# Stepwise redesign of a helical minibinder against a bacterial acyl-CoA thioesterase

The surface covered by the binder is a patch of β-strands with one loop at its edge. The target is an acyl-CoA thioesterase from Bacteria, possibly a single domain of it. Acyl-CoA thioesterases split acyl-CoA into a free acid and coenzyme A. The binder is a 94-residue helical minibinder.

Target sequence: MHTEMTFVVEDEHTDELGHLNHVAAVRMLEQARDDWYHACGLYRDDPNRYGTVIVNVNYDYHNECFIGEKLRVTTTPERMGTKSIVLSHKILKPNDERAVSGKAISVVMDMYERAVVPVPECIAIQFARTD

Starting binder sequence: SKEAEKLFDQLVDVKAKLRPVEKNNPNPEADELINEALTLFQKFLDNDDDDLAEEVLKLIKKFVKNVKDLSDKLFDAAKKFEKDFKEFLEKRKQ

In silico complex, binder last:
């Protein structure tokens, strides 16, 4: 499943140079991941049972974004293991130019058992291939 | 390969074990080593480049030495990954 969110760059998101600061970009990516997991149905049966935990993020910053620009933040399933999830991200400017790209490695935690669990089926199905 | 993806999972687990150990005792060197190793491992999975895999092994050897005294659980997981990954690389060279 491929998801997309949109954000408008607001004054509070910009740095002293008047462009989107890296903390704001990270927050947009974090919200986009939460949207993706929500769309998978991870929280459907019990909103408190599972949480996602970032293990690693790697982001490249390609182009500046300015106040008033409407950004598209995309999330795509890339790879999974037994317990790990790799999601691919882009932040795209209105002209489809890449502002940010990268990957996030996450695990799913059972919050009641306080343990990392195998990737739940609702997520695992998003990585299914033709075979 | 499935074996390489299983090893990637194992490395992610090592990083997950580091987080609670650092809550009150940050270790920036350990963070840098494991994060770089995860980054290079992903590139190895994408490109099947044995030079990247060898670099991952170098980083993990340093990581194991760095975390030796922090937590038995973390140290054991890191050493197991190092052993398993080294064996994996030896098999690829045959």
């Amino acid at each position: 499943m491929h998801t997309e969110m949109t954000f408008v760059v607001e004054d509070e998101h910009t740095d002293e140079l008047g462009h989107l600061n890296h903390v704001a970009a990270v927050r947009m990516l974090e919200q986009a991941r939460d949207d993706w997991y929500h769309a998978c149905g991870l929280y459907r049966d019990d909103p408190n049972r599972y949480g996602t935990v970032i293990v690693n993020v790697n982001y490249d910053y390609h182009n500046e974004c300015f106040i008033g620009e409407k950004l598209r933040v995309t999330t795509t399933p890339e790879r999974m293991g037994t317990k790990s999830i790799v999601l691919s991200h882009k932040i795209l400017k209105p002209n489809d130019e890449r502002a940010v790209s990268g990957k996030a490695i996450s695990v799913v935690m059972d919050m009641y058992e306080r343990a990392v669990v195998p990737v739940p089926e609702c997520i695992a199905i998003q990585f299914a291939r033709t075979d | 390969s499935k074996e390489a993806e299983k090893l990637f999972d194992q490395l992610v687990d090592v990083k997950a074990k580091l987080r609670p150990v650092e809550k009150n005792n940050p270790n920036p060197e350990a963070d840098e080593l494991i994060n770089e190793a995860l980054t290079l491992f992903q590139k190895f999975l994408d490109n099947d480049d044995d030079d990247l895999a060898e670099e991952v092994l170098k980083l993990i050897k340093k990581f194991v030495k760095n975390v030796k005294d922090l937590s038995d659980k973390l140290f054991d997981a890191a050493k197991k990954f190092e052993k398993d990954f080294k064996e994996f690389l030896e098999k690829r060279k045959q």

The middle of the patch is nonpolar, with V53, V55, V86, I105, V107 and V116 on the strands. Around it lie the polar N56 and N58 and the charged E78, R79 and K103. The loop, G81 to S84, adds exposed backbone and the positive charge of K83.

Every structure and every outcome below was computed; none was measured. The starting design had no confidently predicted placement on the target. Each step was applied to the best design so far, called the parent.

## Step 1: V12F, K15I and R19Q

Three helix 1 residues of the binder were replaced together: V12 by a larger aromatic, K15 by a nonpolar residue and R19 by a neutral polar one. Without a reliable placement of the parent, no contacts could be assigned to the old side chains. Once V12F, K15I and R19Q were made, the interaction with the target was predicted to be undermined, and the starting design remained the parent. The variant had no trustworthy placement either, so contacts do not explain the result, and no single replacement can be blamed.

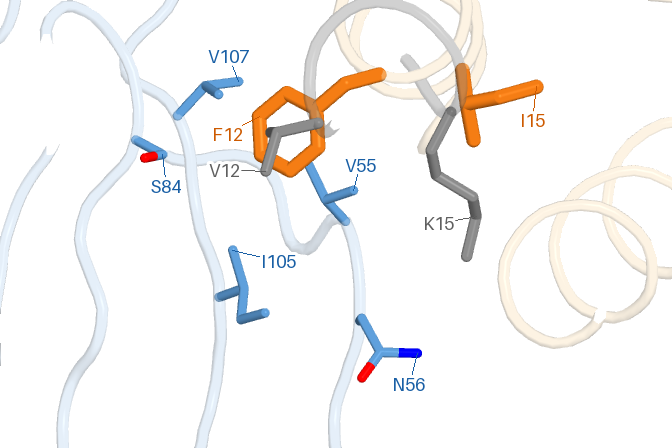
Close-up of V12F and K15I near target residues V55, N56, S84, I105 and V107, with old side chains gray, new ones orange and target residues blue. Each close-up shows one of several predicted models, with close polar atoms joined by dashes; only those that persist from model to model count as bonds in the text.

## Step 2: R19M

R19, near the end of binder helix 1, was replaced alone by methionine. Its contacts in the parent were still undefined. In simulations of the complex, the R19M variant was predicted to bind more favorably than the parent, and it became the new parent. M19 now packed against target V53 and V55. A likely reason is that an uncharged, nonpolar side chain suits these two valines better than arginine does.

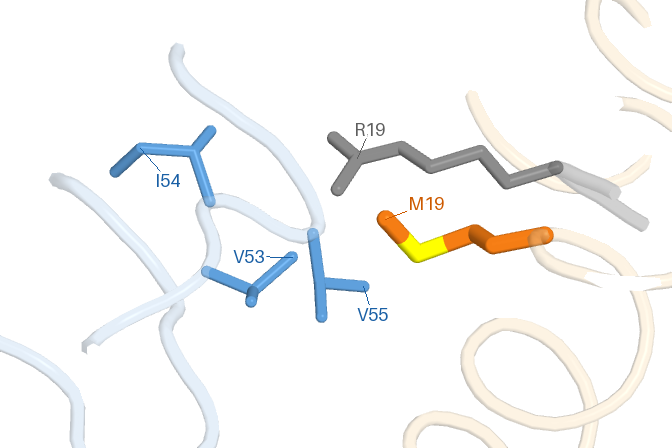
Close-up of R19M with target residues V53, I54 and V55.

## Step 3: D9N

D9, on binder helix 1, sat over the target loop. It packed on G81 and T82, and its side chain hydrogen-bonded to the backbone of T82, K83 and S84 and to the S84 side chain. Asparagine is nearly the same size but carries no charge. The D9N variant was predicted to lose a great deal of affinity for the target, and the parent was kept. No dependable placement remained, so the new contacts are unknown. The loss of negative charge beside K83 probably mattered, since size hardly changed.

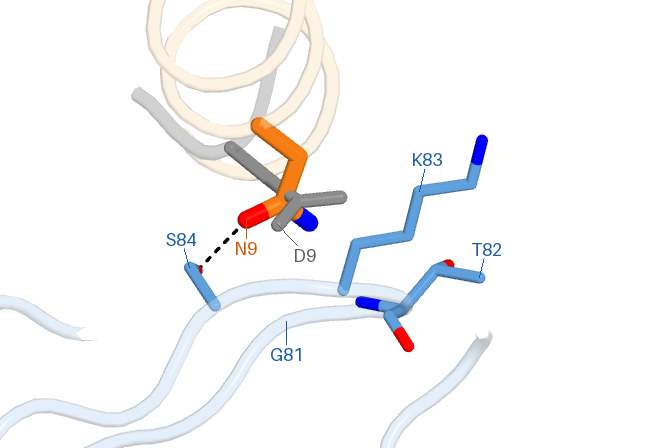
Close-up of D9N with target residues G81, T82, K83 and S84.

## Step 4: A16L

A16, in the middle of binder helix 1, made only slight contact with target V116. Leucine is larger and equally nonpolar. In silico, A16L was expected to raise affinity for the target, and it was carried forward. L16 packed on V55 and V107, although V12 lost its packing on I105 and T39 its packing on N58. The added nonpolar bulk plausibly filled space that alanine had left open.

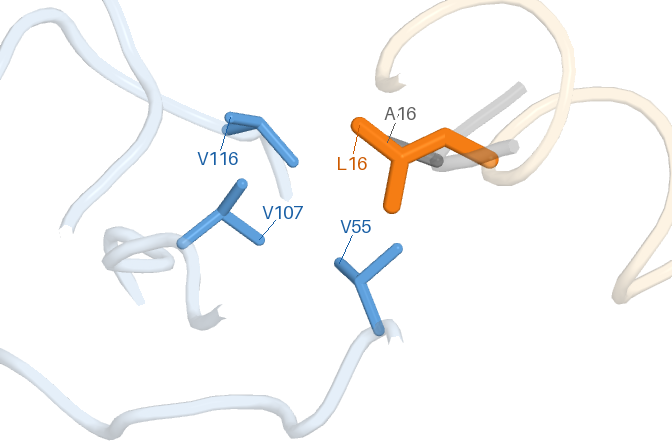
Close-up of A16L with target residues V55, V107 and V116.

## Step 5: K80E

K80 lies on helix 4 of the binder and had no lasting contact with the target. The replacement reversed its charge. Once K80E was made, the interaction was predicted to be preserved about as it was in the parent, which was retained. E80 had no steady contact either, which fits a position outside the interface.

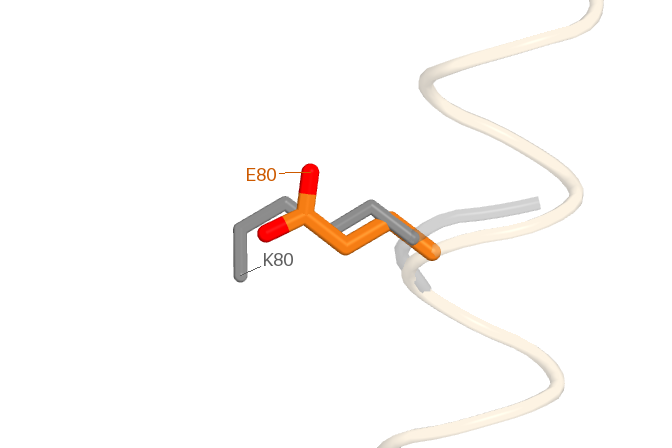
Close-up of K80E, with no target residue close enough to be drawn.

## Step 6: D9E

Position 9 was revisited, this time with glutamate, which keeps the negative charge on a slightly longer side chain. D9 still packed on target G81 and T82 and held its hydrogen bonds to the loop backbone and to S84. In simulations of the complex, the D9E variant was predicted to bind more favorably than its parent and replaced it. E9 made the same set of contacts. Elsewhere, T39 regained packing on N58, while L16 lost V55 and N35 lost a hydrogen bond to N56. These changes do not clearly account for the gain.

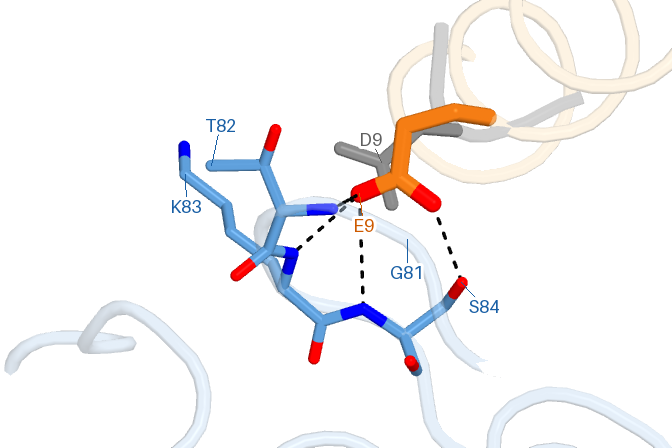
Close-up of D9E with target residues G81, T82, K83 and S84.

## Step 7: E9M

The new E9, with its packing on G81 and T82 and its hydrogen bonds along the target loop, was replaced by methionine, which is similar in length but uncharged. The E9M variant was predicted to lose affinity for the target by a wide margin, and E9 stayed. The complex no longer had a reliable placement. Methionine's side chain can neither carry the charge nor replace the hydrogen bonds, which probably explains the loss.

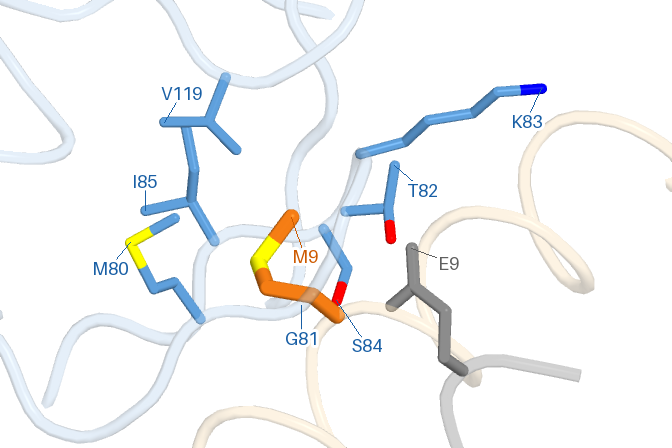
Close-up of E9M, laid onto the earlier design's pose, with target residues M80, G81, T82, K83, S84, I85 and V119.

## Step 8: F8Y

F8, next to E9 on binder helix 1, packed on target V86 and I105. Tyrosine keeps the aromatic ring and adds a hydroxyl group. In silico, F8Y was expected to lower affinity sharply, so the parent was unchanged. Y8 made only weak contact with S84, V86 and I105. T39 gained a hydrogen bond to N56, but L38 lost its packing on I105. The extra polar group was probably a poor match for nonpolar surroundings.

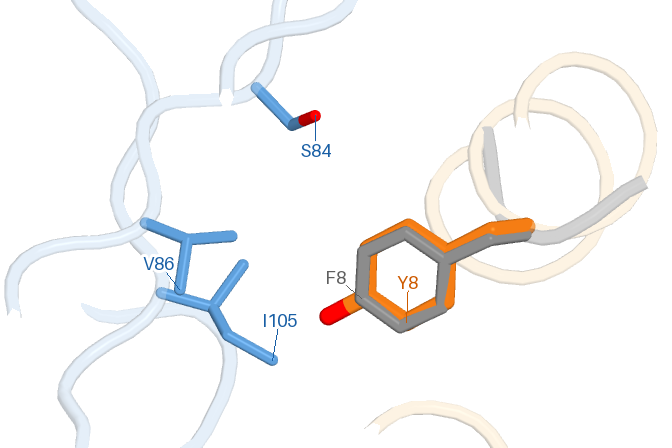
Close-up of F8Y with target residues S84, V86 and I105.

## Step 9: L38R

L38, on binder helix 2, packed on target N56 and I105. Arginine is longer and positively charged. Once L38R was made, the interaction was predicted to be severely undermined, and L38 was retained. No reliable placement survived to show where R38 would go. A charge set against the nonpolar I105 is a likely cause.

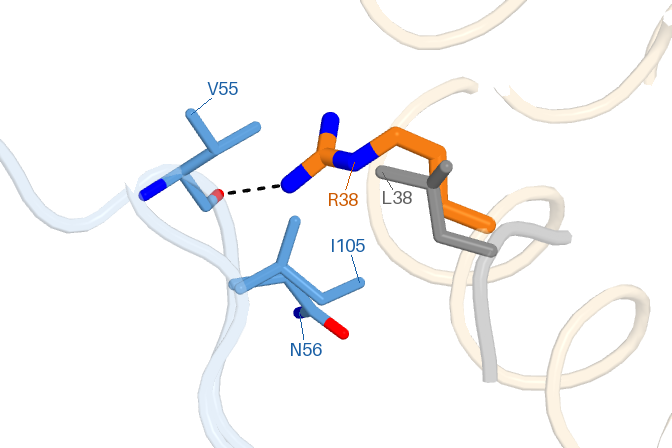
Close-up of L38R with target residues V55, N56 and I105.

## Step 10: E5R, L16A and L45E

Three binder residues changed together. E5, on helix 1, lightly touched target R79; L16 packed on V107; and L45, on helix 2, packed on R79. In simulations of the complex, the triple variant was predicted to bind far less favorably than the parent, which stood. Its placement was not dependable, so there are no new contacts to compare. L16A undid the bulk added in step 4, which may have contributed, but the three effects cannot be separated.

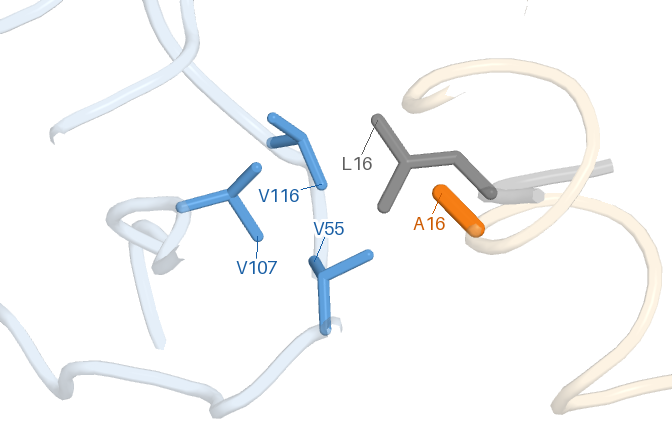
Close-up of L16A with target residues V55, V107 and V116.

## Step 11: L38F, T39N and Q42N

These three replacements lie on binder helix 2. L38 packed on target N56 and I105, T39 on N58, and Q42 on I105. The combined variant was predicted to gain affinity for the target and became the new parent. F38 kept both earlier contacts and added V55, while N39 stayed on N58. N42 left I105, hydrogen-bonded to R79 and packed on K103. D13 gained a salt bridge with K83, while L45 and D46 lost their contacts with R79. The larger aromatic at 38 may have helped, but the gain belongs to the set.

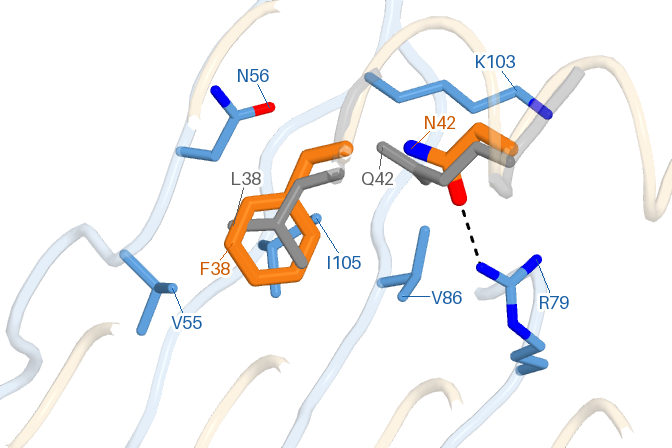
Close-up of L38F and Q42N with target residues V55, N56, R79, V86, K103 and I105.

## Step 12: E22A

E22, at the far end of binder helix 1, had no steady contact with the target. Alanine removed its charge and most of its side chain. In silico, E22A was not expected to alter affinity appreciably, and the parent was retained. A22 also made no lasting contact, in keeping with a position away from the interface. N39 gained a hydrogen bond to N58, without a clear benefit.

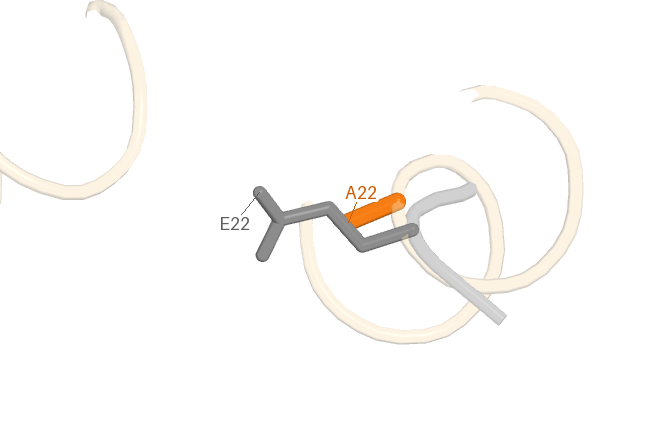
Close-up of E22A, with no target residue close enough to be drawn.

## Step 13: D46N

D46, on binder helix 2, formed a salt bridge with target K103 but also sat near the like charge of E78. Asparagine is of similar size and neutral. Once D46N was made, the interaction was predicted to be undermined, and D46 remained. N46 hydrogen-bonded to E78, and L45 regained packing on R79. Losing the attraction to K103 probably cost more than easing the repulsion from E78 returned.

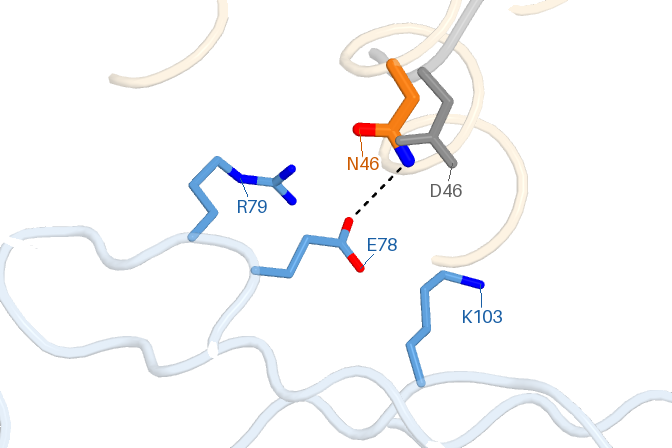
Close-up of D46N with target residues E78, R79 and K103.

## Step 14: E5K

E5, near the start of binder helix 1, no longer had a steady contact with the target. Lysine reversed its charge. In simulations of the complex, the E5K variant was predicted to bind about as favorably as the parent, which was kept. K5 found no lasting contact, so the side chain here probably has little influence.

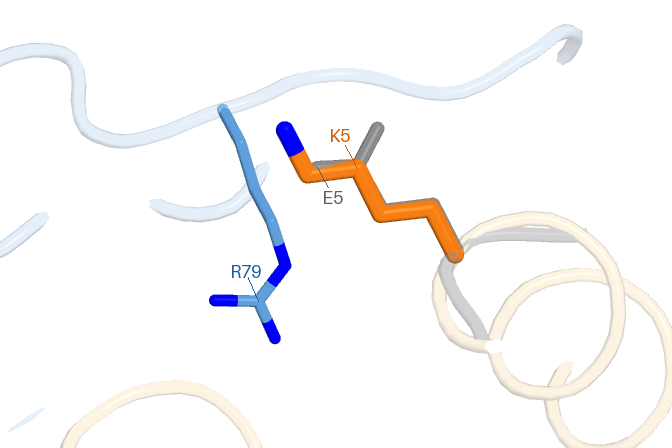
Close-up of E5K with target residue R79.

## Step 15: F38T

F38 packed on target V55, N56 and I105. Threonine is much smaller and partly polar. The F38T variant was predicted to lose much of its affinity for the target, and F38 stayed. T38 packed only on N56. F8 lost V86 and N42 lost K103, while L45 and D46 regained contacts with R79. The likely reason is the loss of nonpolar bulk over V55 and I105.

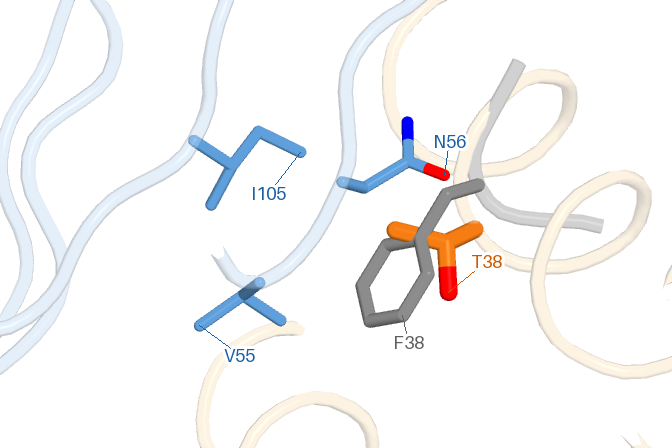
Close-up of F38T with target residues V55, N56 and I105.

## Step 16: E9N

E9 still packed on G81 and T82 and hydrogen-bonded to the target loop. Asparagine is shorter and neutral. In silico, E9N was expected to lower affinity greatly, and the parent was unchanged. N9 kept only a hydrogen bond to S84. As with the other neutral residues tried here, the missing negative charge is a probable cause.

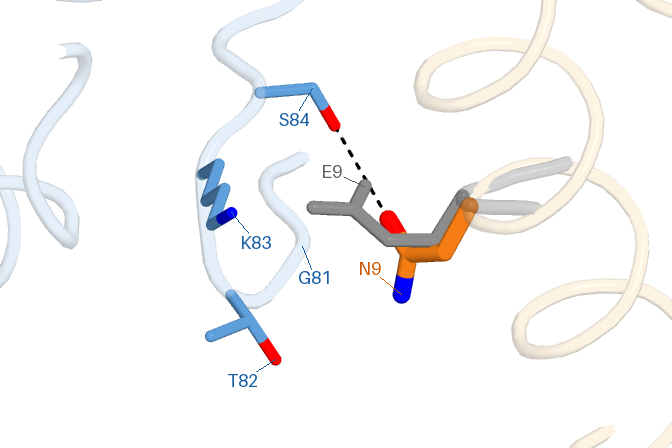
Close-up of E9N with target residues G81, T82, K83 and S84.

## The best design

The best design was the variant from step 11, which differs from the start by D9E, A16L, R19M, L38F, T39N and Q42N. It was predicted to bind far better than the starting design, with a confidently modelled interface.

Final binder sequence: SKEAEKLFEQLVDVKLKLMPVEKNNPNPEADELINEAFNLFNKFLDNDDDDLAEEVLKLIKKFVKNVKDLSDKLFDAAKKFEKDFKEFLEKRKQ

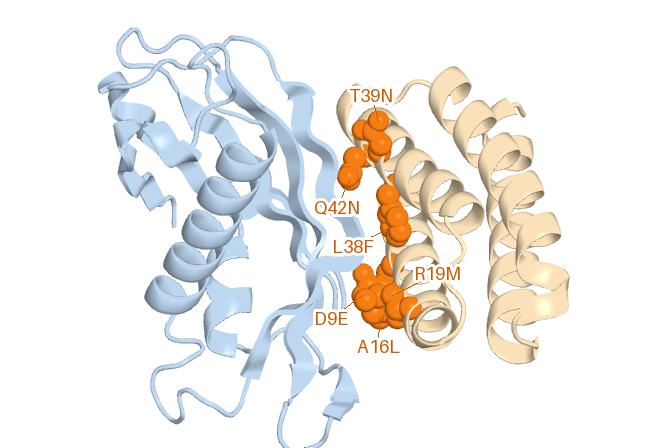
The whole final complex, with the target pale blue, the binder pale orange, and side chains that differ from the start shown as orange spheres.

## What this target wants from a binder

The predictions favor two binder helices with nonpolar side chains over the strands and charged or polar ones at the rim. On helix 1, position 8 wants phenylalanine against V86 and I105; tyrosine fared much worse. Position 9 wants a negative charge at the G81 to S84 loop. Glutamate did better than aspartate, while asparagine and methionine were strongly disfavored. Position 16 favors leucine over alanine near V107 and V116. Methionine at 19 was preferred to arginine, though it is not among the main contacts of the final model.

On helix 2, position 38 needs a large nonpolar side chain against V55 and I105. Leucine served, and phenylalanine came in with the improved set, whereas arginine and threonine were poor choices. Asparagines at 39 and 42 reach N58 and R79, but their separate value is untested. Aspartate at 46 is worth keeping for K103, despite E78 nearby.

Positions 22 and 80 tolerated change and seem to be poor places to seek affinity. Position 5 also accepted lysine, although arginine there was tried only within a failed trio. The main things to avoid are neutral side chains at 9 and charged or small ones at 38.